Target, the DnrO protein from Betaproteobacteria: MKSKYLGVLVSVAFLMSGVTQAAGSASEHQHHSHASSAPQTLQLNAGSKWKTDATLRQVMNDINQAMTKALPRIHRNEFSNEGYQALARTIGQEVAHAVEHCKLEPKADGMLHLLIAELMGGAEAMEGKTTASRKAGAVRVREALKAYGKYFQHPGWTVPRG

Starting nanobody (VHH), numbered sequentially along the chain: EVQLVESGGGVVQPGGSLRLSCAASGFTRYILFMYWYRQAAGIERELIASIALGGVTDYVDSVKGRFTISRDNSENTMYLQMNSLRAEDTGLYYCAASRYSSSGKLYEYWGQGTLVTVSS

Predicted structure:
């Protein structure tokens, strides 16, 4: 994945000062516990799907609905750049809401973050910030929605046809 | 405090190999994406490879098939295996990492770079 967002930051190549460190809010003083416990690949919870809370289910429903509405025009190459940008913004805002408010067990949260990386990667492409096409970004989001249904408990979950 | 530390640069002959490492520390949340950038003299820094938390990779055409990016999430460390090195691969190699912010945007952090010189 190549990100235009990263290309914009190339001109500030020496912002290694930790200026963005404050955004991380190191108030807990944990020693790599989140990073060192991060999973490598999606896995079931001992053969079962991971539990979800109402916040996560609402966020994923909103993303799924936005994608369901947009995908027919995307497949016909009739979706505008402004449409892609608005869709990407919706995804980013919904992900931000989930990250801030959902309360999952630590292992489930790690699995969720694997999907968050794919949702955000797709949104970046939809905004034109990567070398991938905007349409490829939408496909990436749809694949993350498929994976969500395979690994997380979400009654009634269906994915948009690709 | 957040730090990215590159290592593994050096001098190598054309056709040789090097393995770069980038150790990330001080992150309190997951690092969604990690990247290798390259800067040759007189040229803007260019992204050459990226890897997502779940292992999805991307490469620019000039390194495909020769370079392999990988990450170990338990050690929060990223690697770049560089094979079949060419003179045009000479440059300063930077590690970068991005994580999610509460504003819905990605913030990037940068290492100081490690020099790779490919020459006879």
């Amino acid at each position: 994945m190549k990100s235009k967002y990263l290309g914009v930051l190339v001109s500030v190549a020496f912002l290694m000062s930790g200026v963005t460190q404050a955004a991380g809010s190191a108030s807990e003083h944990q020693h790599h516990s989140h990073a060192s416990s991060a999973p490598q690949t999606l896995q079931l919870n001992a053969g079962s799907k991971w539990k979800t809370d109402a916040t996560l289910r609402q966020v994923m429903n909103d993303i799924n609905q936005a994608m369901t509405k947009a995908l027919p025009r995307i497949h016909r190459n009739e979706f505008s750049n402004e449409g892609y940008q608005a869709l990407a913004r919706t995804i980013g805002q919904e992900v931000a809401h989930a990250v801030e408010h959902c309360k999952l067990e630590p292992k489930a949260d790690g699995m969720l973050h694997l999907l968050i990386a794919e949702l955000m990667g797709g949104a970046e492409a939809m905004e034109g910030k990567t070398t991938a096409s905007r349409k490829a970004g939408a496909v990436r989001v749809r694949e993350a929605l498929k994976a969500y249904g395979k690994y997380f408990q979400h009654p009634g979950w269906t994915v948009p046809r690709g | 405090e957040v730090q990215l530390v590159e290592s593994g640069g050096g001098v190598v002959q054309p056709g040789g190999s090097l393995r770069l490492s980038c150790a990330a520390s001080g992150f309190t949340r997951y690092i969604l994406f990690m990247y290798w950038y390259r800067q040759a003299a007189g040229i803007e820094r260019e992204l050459i490879a990226s890897i997502a938390l779940g292992g999805v990779t991307d490469y620019v055409d000039s390194v495909k098939g020769r370079f392999t990016i990988s990450r170990d999430n338990s050690e929060n460390t990223m690697y770049l295996q560089m094979n079949s090195l060419r003179a045009e691969d000479t440059g300063l190699y930077y590690c970068a990492a991005s994580r999610y912010s509460s504003s819905g945007k990605l913030y990037e952090y940068w290492g100081q770079g490690t020099l790779v010189t490919v020459s006879s």

Every structure here is predicted, and every effect comes from comparing computed interfaces rather than from measurement.

## Trial 1: Tyr35Ala/Leu53Thr/Leu106Met/Tyr107Gln

In the starting binder, Leu53 in CDR2 rests against target His113 and Leu114, and Leu106 in CDR3 against target Glu124. Tyr35 and Tyr107 have no consistent partner. If Tyr35Ala/Leu53Thr/Leu106Met/Tyr107Gln is applied, binding is predicted to drop sharply, so the starting design stays.

The variant cannot be placed reliably on the target, which leaves its contacts unknown. A small, polar threonine may cover the target's leucine poorly, but any of the four swaps could contribute.

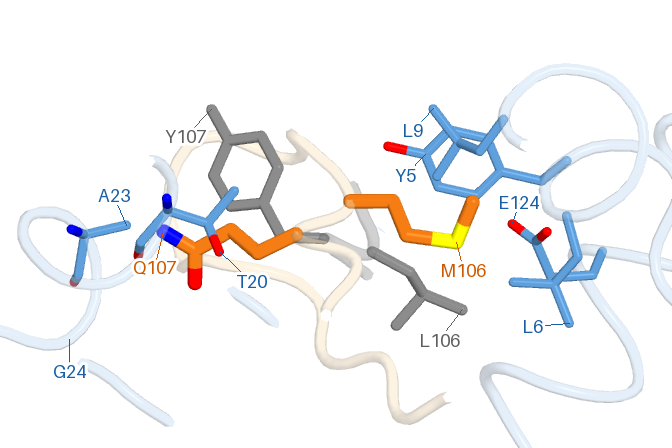
Leu106Met/Tyr107Gln overlaid on the earlier pose, with old side chains in gray, new ones in orange and target residues, including Thr20 and Glu124, in blue. In every panel, a dashed line is a polar contact in that particular model; the text counts only contacts that most of the models share.

## Trial 2: Gly54Asn

Binder Gly54, in CDR2, only grazes target Gln40 and Leu114. Gly54Asn likely disfavors complex formation by a wide margin and is dropped.

No dependable binding arrangement emerges. This is a lone swap, so the loss belongs to position 54. There may be too little room for asparagine, or the loop may need a backbone bend that glycine adopts more easily.

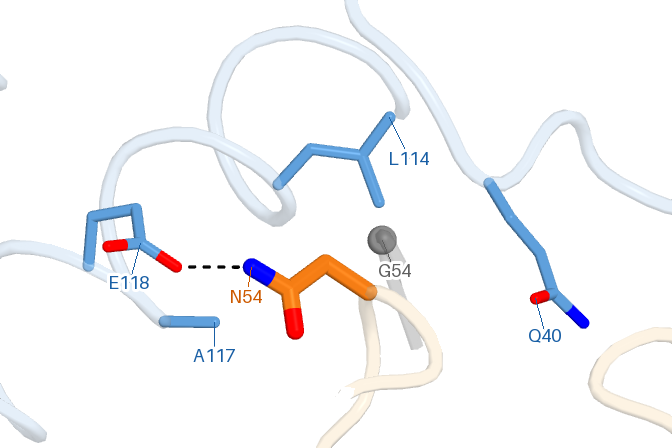
Gly54Asn with target Gln40, Leu114, Ala117 and Glu118.

## Trial 3: Ser50Leu/Leu53Val/Tyr100Ser/Tyr107Asp

Binder Tyr100, in CDR3, lies across target Val95, Ala96 and Val99 and hydrogen-bonds to the Ala96 backbone. Leu53 meets target His113 and Leu114, while binder Ser50 and Tyr107 make no lasting contact. The predicted effect of Ser50Leu/Leu53Val/Tyr100Ser/Tyr107Asp on affinity is strongly detrimental, and none of it is kept.

The pose is too uncertain to read. Serine at 100 and valine at 53 both remove nonpolar surface from the interface, a plausible cost that cannot be separated from the other swaps.

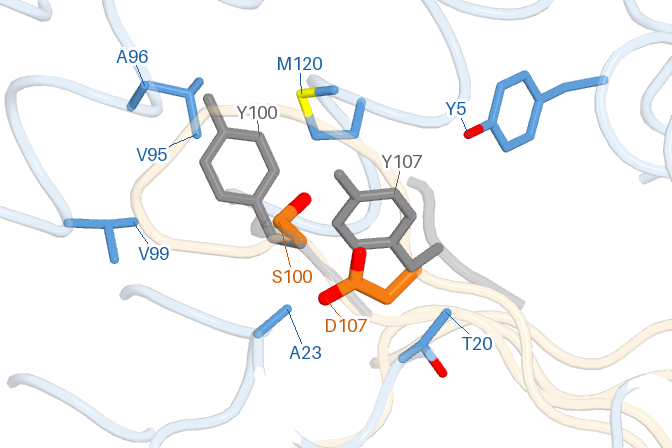
Tyr100Ser/Tyr107Asp superimposed on the earlier pose, with target residues including Val95, Ala96 and Val99.

## Trial 4: Tyr30Asp/Leu32Met/Arg99Met/Gly104Asn

In the binder's CDR1, Tyr30 sits against target Ala38, Gly110 and His113, and Leu32 against target Ile116 and Ala117. In CDR3, Arg99 has no regular partner, and Gly104 skims target Gly92, Ala96 and Met120. As modelled, Tyr30Asp/Leu32Met/Arg99Met/Gly104Asn is a loss for binding and is set aside.

Asp30 hydrogen-bonds to target His113, Met32 touches target His113 and Ala117, and Asn104 reaches target Val99 and Glu100. Met99 stays unengaged. The binder shifts, and its Asp58 gains a hydrogen bond to the target's Ala132 backbone. However, binder Asn73 loses its bond to the target's Pro39 backbone, Tyr100 leaves target Val95, and Leu106 leaves target Glu124. The new polar contacts may not repay the lost packing.

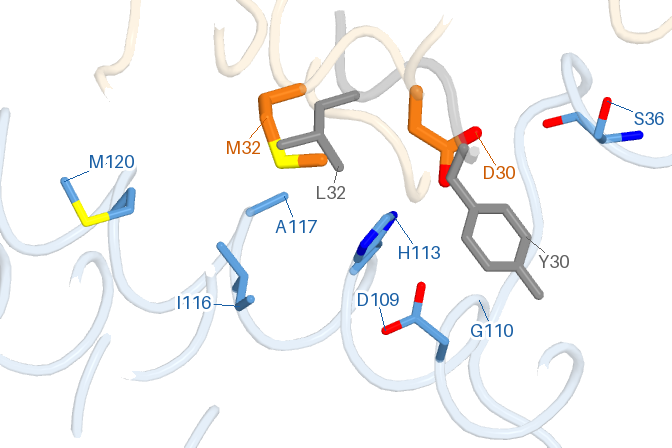
Tyr30Asp/Leu32Met with target residues including Gly110, His113, Ile116 and Ala117.

## Trial 5: Tyr30Leu/Tyr35Val/Ala52Glu/Leu53Ile

Binder Tyr30 and Leu53 both touch target His113 and nearby residues. Ala52, in CDR2, brushes target Ala117, Glu118 and Arg140, and binder Tyr35 has no stable contact. For Tyr30Leu/Tyr35Val/Ala52Glu/Leu53Ile, we'd expect much weaker binding than for the best design so far, which remains the starting sequence.

There is no trustworthy pose to explain this. Glutamate at 52 could be crowded or repelled by target Glu118, and reshaping the side chains around target His113 could also matter.

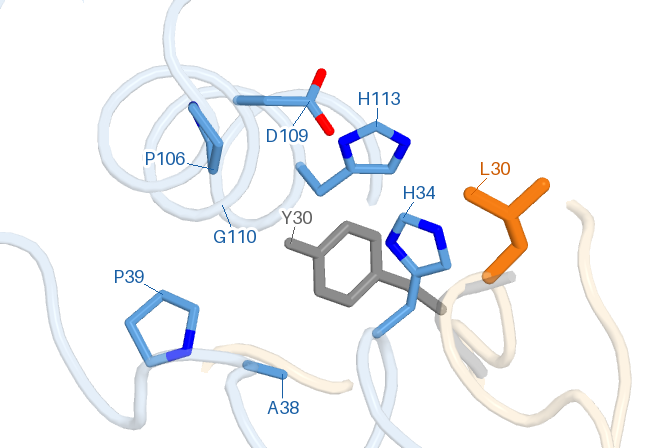
Tyr30Leu laid over the earlier pose, with target residues including Ala38, Gly110 and His113.

## Trial 6: Leu32Asn/Ser50Phe/Asp58Glu/Gly104Leu

Binder Leu32 covers target Ile116 and Ala117. Asp58 just reaches target Thr131, Gly104 lightly touches target Gly92, Ala96 and Met120, and binder Ser50 has no steady partner. Relative to the best design so far, predicted binding deteriorates severely with Leu32Asn/Ser50Phe/Asp58Glu/Gly104Leu, and the swaps are discarded.

The variant's placement is unresolved. Asparagine would put a polar amide against a nonpolar patch, and the extra bulk at 50 and 104 may be hard to accommodate.

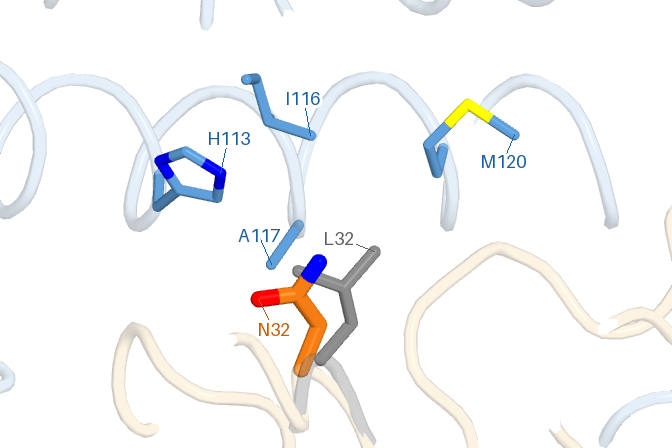
Leu32Asn on the earlier pose, with target His113, Ile116, Ala117 and Met120.

## Trial 7: Arg29Asp/Leu32Val/Asp58Ile/Tyr100Gly

Binder Arg29 and Asp58 make glancing contact with target Val99 and Thr131, respectively. Leu32 lies against target Ile116 and Ala117, and Tyr100 against target Val95, Ala96 and Val99. If the binder takes Arg29Asp/Leu32Val/Asp58Ile/Tyr100Gly, computed binding falls steeply, so the starting design is retained.

No new contacts can be assigned with confidence. Glycine removes the whole side chain at 100 and may loosen CDR3, while valine shortens the reach at 32. Lost hydrophobic packing is a reasonable guess.

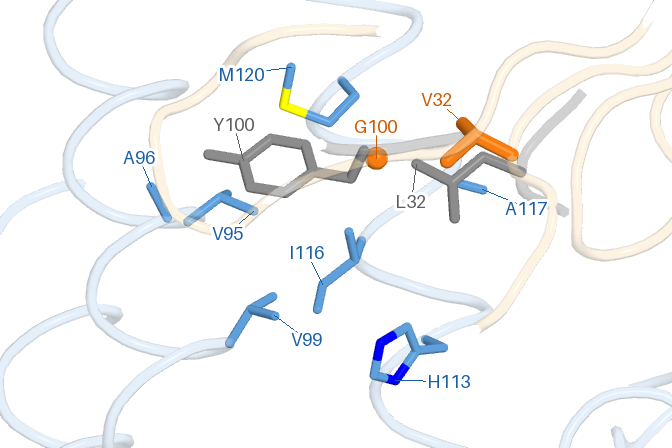
Leu32Val/Tyr100Gly overlaid on the earlier pose, with target residues including Val95, Val99, Ile116 and Ala117.

## Trial 8: Tyr30Phe

Binder Tyr30 nestles against target Ala38, Gly110 and His113, and this swap removes only its hydroxyl. Tyr30Phe likely leaves complex formation about the same, and tyrosine stays.

Phe30 keeps the same partners despite a shift in pose. This suggests that the ring supplies the contact and the hydroxyl adds little.

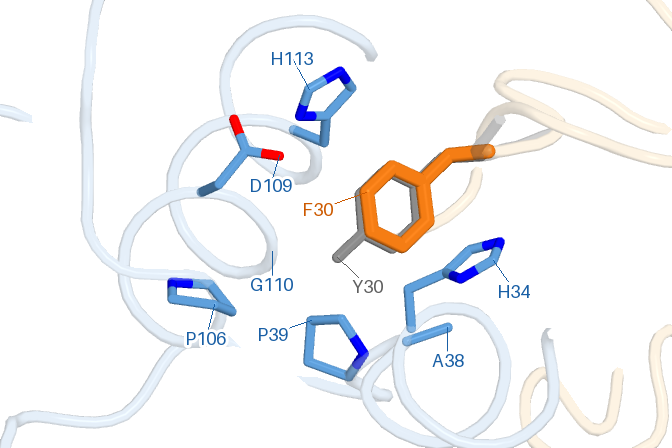
Tyr30Phe with target residues including Ala38, Gly110 and His113.

## Trial 9: Tyr100Phe

Binder Tyr100 touches target Val95, Ala96 and Val99 and hydrogen-bonds to the Ala96 backbone. Again, the swap removes a hydroxyl. The expected effect of Tyr100Phe on affinity is beneficial, making this the best design so far.

Phe100 keeps target Val95 and Val99 and now reaches Ile116 and Met120 on a neighboring target helix. The pose moves, the bond to target Ala96 disappears, and binder Asn73 loses a hydrogen bond to target Gln40. Burying a hydroxyl means stripping water from it, so the plain ring probably settles more easily among these nonpolar side chains, outweighing the lost bonds.

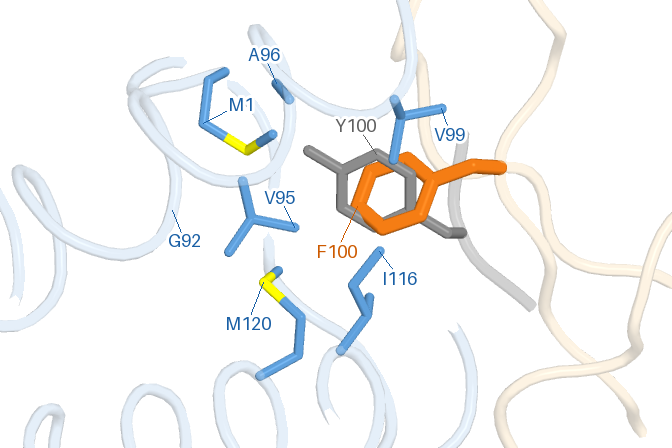
Tyr100Phe with target residues including Val95, Val99, Ile116 and Met120.

## Trial 10: Leu53Tyr/Val56Asp/Phe100Arg/Tyr109Arg

In the updated binder, Phe100 sits among target Val95, Val99, Ile116 and Met120. Leu53 contacts target His113 and Leu114, Val56 contacts target Glu118 and Arg140, and binder Tyr109 has no persistent contact. By prediction, Leu53Tyr/Val56Asp/Phe100Arg/Tyr109Arg is a heavy loss for binding and is not adopted.

The complex has no well-defined arrangement. Arginine at 100 would bring a charge into a hydrophobic patch, and aspartate at 56 might repel target Glu118, though neither effect is isolated.

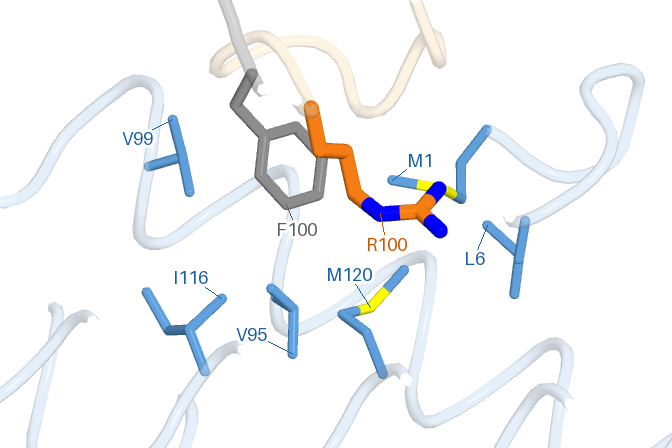
Phe100Arg superimposed on the earlier pose, with target residues including Val95, Val99, Ile116 and Met120.

## Trial 11: Asp58Glu

In the best design so far, CDR2's Asp58 hydrogen-bonds to target Thr131. For the Asp58Glu variant, we'd expect binding on par with that design's, so aspartate stays.

The pose adjusts, and Glu58, one carbon longer, forms a salt bridge with target Arg140 instead. One polar interaction appears to replace another of similar worth.

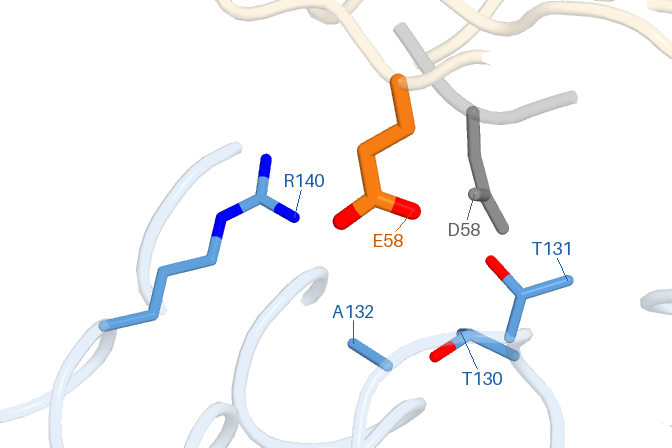
Asp58Glu with target Thr130, Thr131, Ala132 and Arg140.

## Trial 12: Tyr109Phe

Binder Tyr109, at the end of CDR3, has no sustained contact with the target. With Tyr109Phe, modelled binding is essentially unchanged from the best design so far, and the swap is not carried forward.

Phe109 also finds no partner, which probably explains the indifference. A shift brings binder Leu106 against target Met120 without evident benefit.

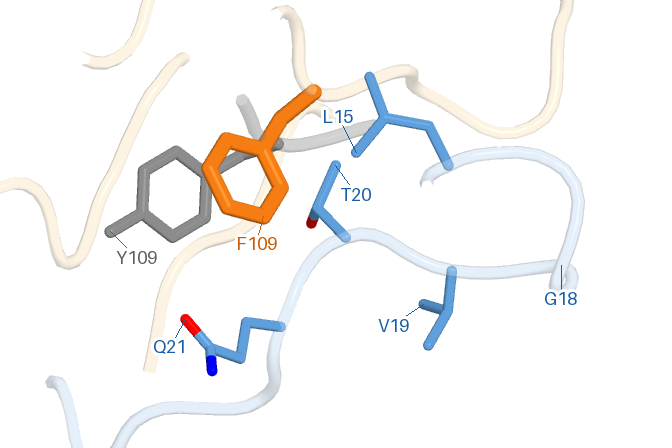
Tyr109Phe with target Leu15, Gly18, Val19, Thr20 and Gln21.

## Trial 13: Leu106Val

Binder Leu106, in CDR3, only brushes target Met16 in the best design so far. If Leu106Val is applied, binding is expected to go down, so leucine stays.

Val106 has no regular contact, and in the altered pose binder Ser102 meets target Glu100. These small changes do not readily explain the loss. Valine branches close to the backbone and may change the loop's shape.

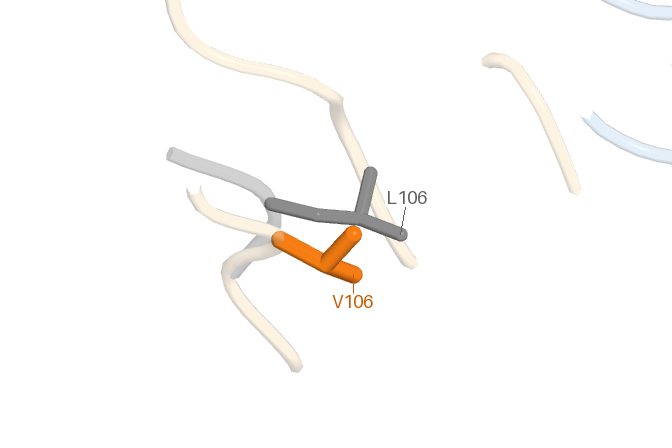
Leu106Val with the old binder laid over the new pose and no target residue near enough to draw.

## Trial 14: Ser103Gly

Binder Ser103, in CDR3, makes marginal contact with target Glu100. As computed, Ser103Gly makes no real difference to binding, and serine is retained.

Gly103 has no consistent partner, and a shift puts binder Lys105 near the similarly charged target Lys129. The serine's contact seems too slight to be missed.

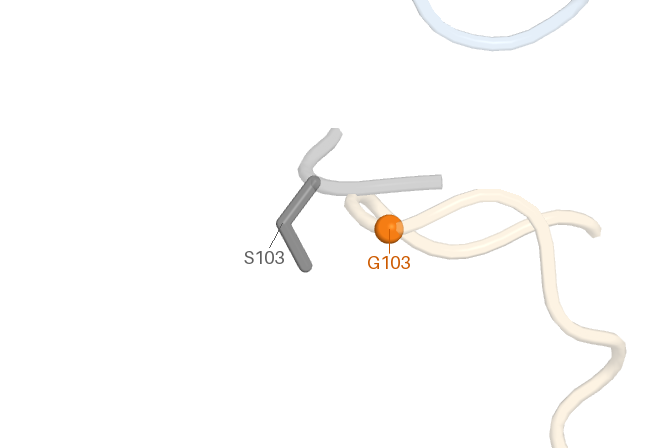
Ser103Gly with the old binder superimposed on the new pose and no target residue within drawing range.

## Trial 15: Phe33Leu/Asp58Glu/Ser98Lys/Tyr107Leu

Binder Phe33, in CDR1, lies over target Ala117, Met120 and Gly121, and Asp58 hydrogen-bonds to target Thr131. In CDR3, Ser98 has no stable partner and Tyr107 grazes target Met16. For Phe33Leu/Asp58Glu/Ser98Lys/Tyr107Leu, we'd expect stronger binding than for the best design so far, and all four swaps are kept.

Leu33 retains target Met120 and Gly121, while Leu107 makes no lasting contact. Lys98 forms a salt bridge with target Glu124, and Glu58 with target Arg140. As the binder moves, its Tyr35 hydrogen-bonds to target Glu124 and framework Leu47 meets target Thr130 and Thr131. Binder Asn73 loses its bond to the target's Pro39 backbone.

Charge pairing beside the hydrophobic center plausibly helps, and the smaller Leu33 may allow the shift. Asp58Glu was neutral alone, so the gain probably needs at least one of the other swaps, but none can be singled out.

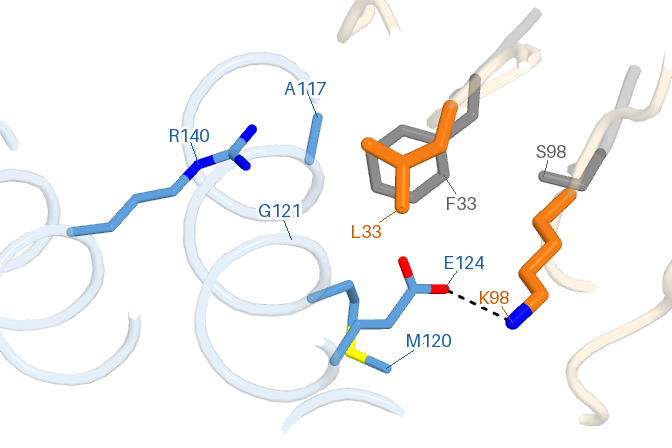
Phe33Leu/Ser98Lys with target Ala117, Met120, Gly121, Glu124 and Arg140.

## The resulting design

The best design overall carries Phe33Leu/Asp58Glu/Ser98Lys/Tyr100Phe/Tyr107Leu. Its interface is modelled with confidence, and it is predicted to bind far better than the starting nanobody.

Final sequence: EVQLVESGGGVVQPGGSLRLSCAASGFTRYILLMYWYRQAAGIERELIASIALGGVTEYVDSVKGRFTISRDNSENTMYLQMNSLRAEDTGLYYCAAKRFSSSGKLLEYWGQGTLVTVSS

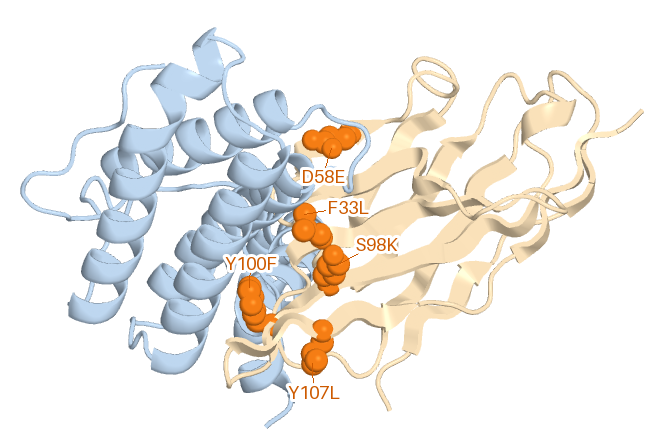
The whole final complex, with the target in pale blue, the binder in pale orange and side chains that differ from the start as orange spheres.

## What DnrO wants from a binder

The predictions favor hydrophobic side chains along the target's helices. The clearest case is binder position 100, where phenylalanine outperforms tyrosine and spans target Val95, Ala96, Val99, Ile116 and Met120. Binder Leu32, Leu33 and Leu53 cover the helix face from target His113 to Gly121, and either tyrosine or phenylalanine serves at binder position 30.

Around this center, the favored design matches the target's charges. Binder Lys98, supported by Tyr35, pairs with target Glu124, and binder Glu58 with target Arg140, although that bridge brings no predicted gain alone. Framework Leu47 and Val60, with the backbone of binder Tyr59, extend the interface to the target's loop at Thr131.

The predictions also favor keeping binder Gly54 over asparagine and Leu106 over valine, while the modest swaps at 103 and 109 make little difference. They argue against small or charged residues at 100, a polar residue at 32 and replacing Leu53, with the caution that these changes appear only alongside other swaps.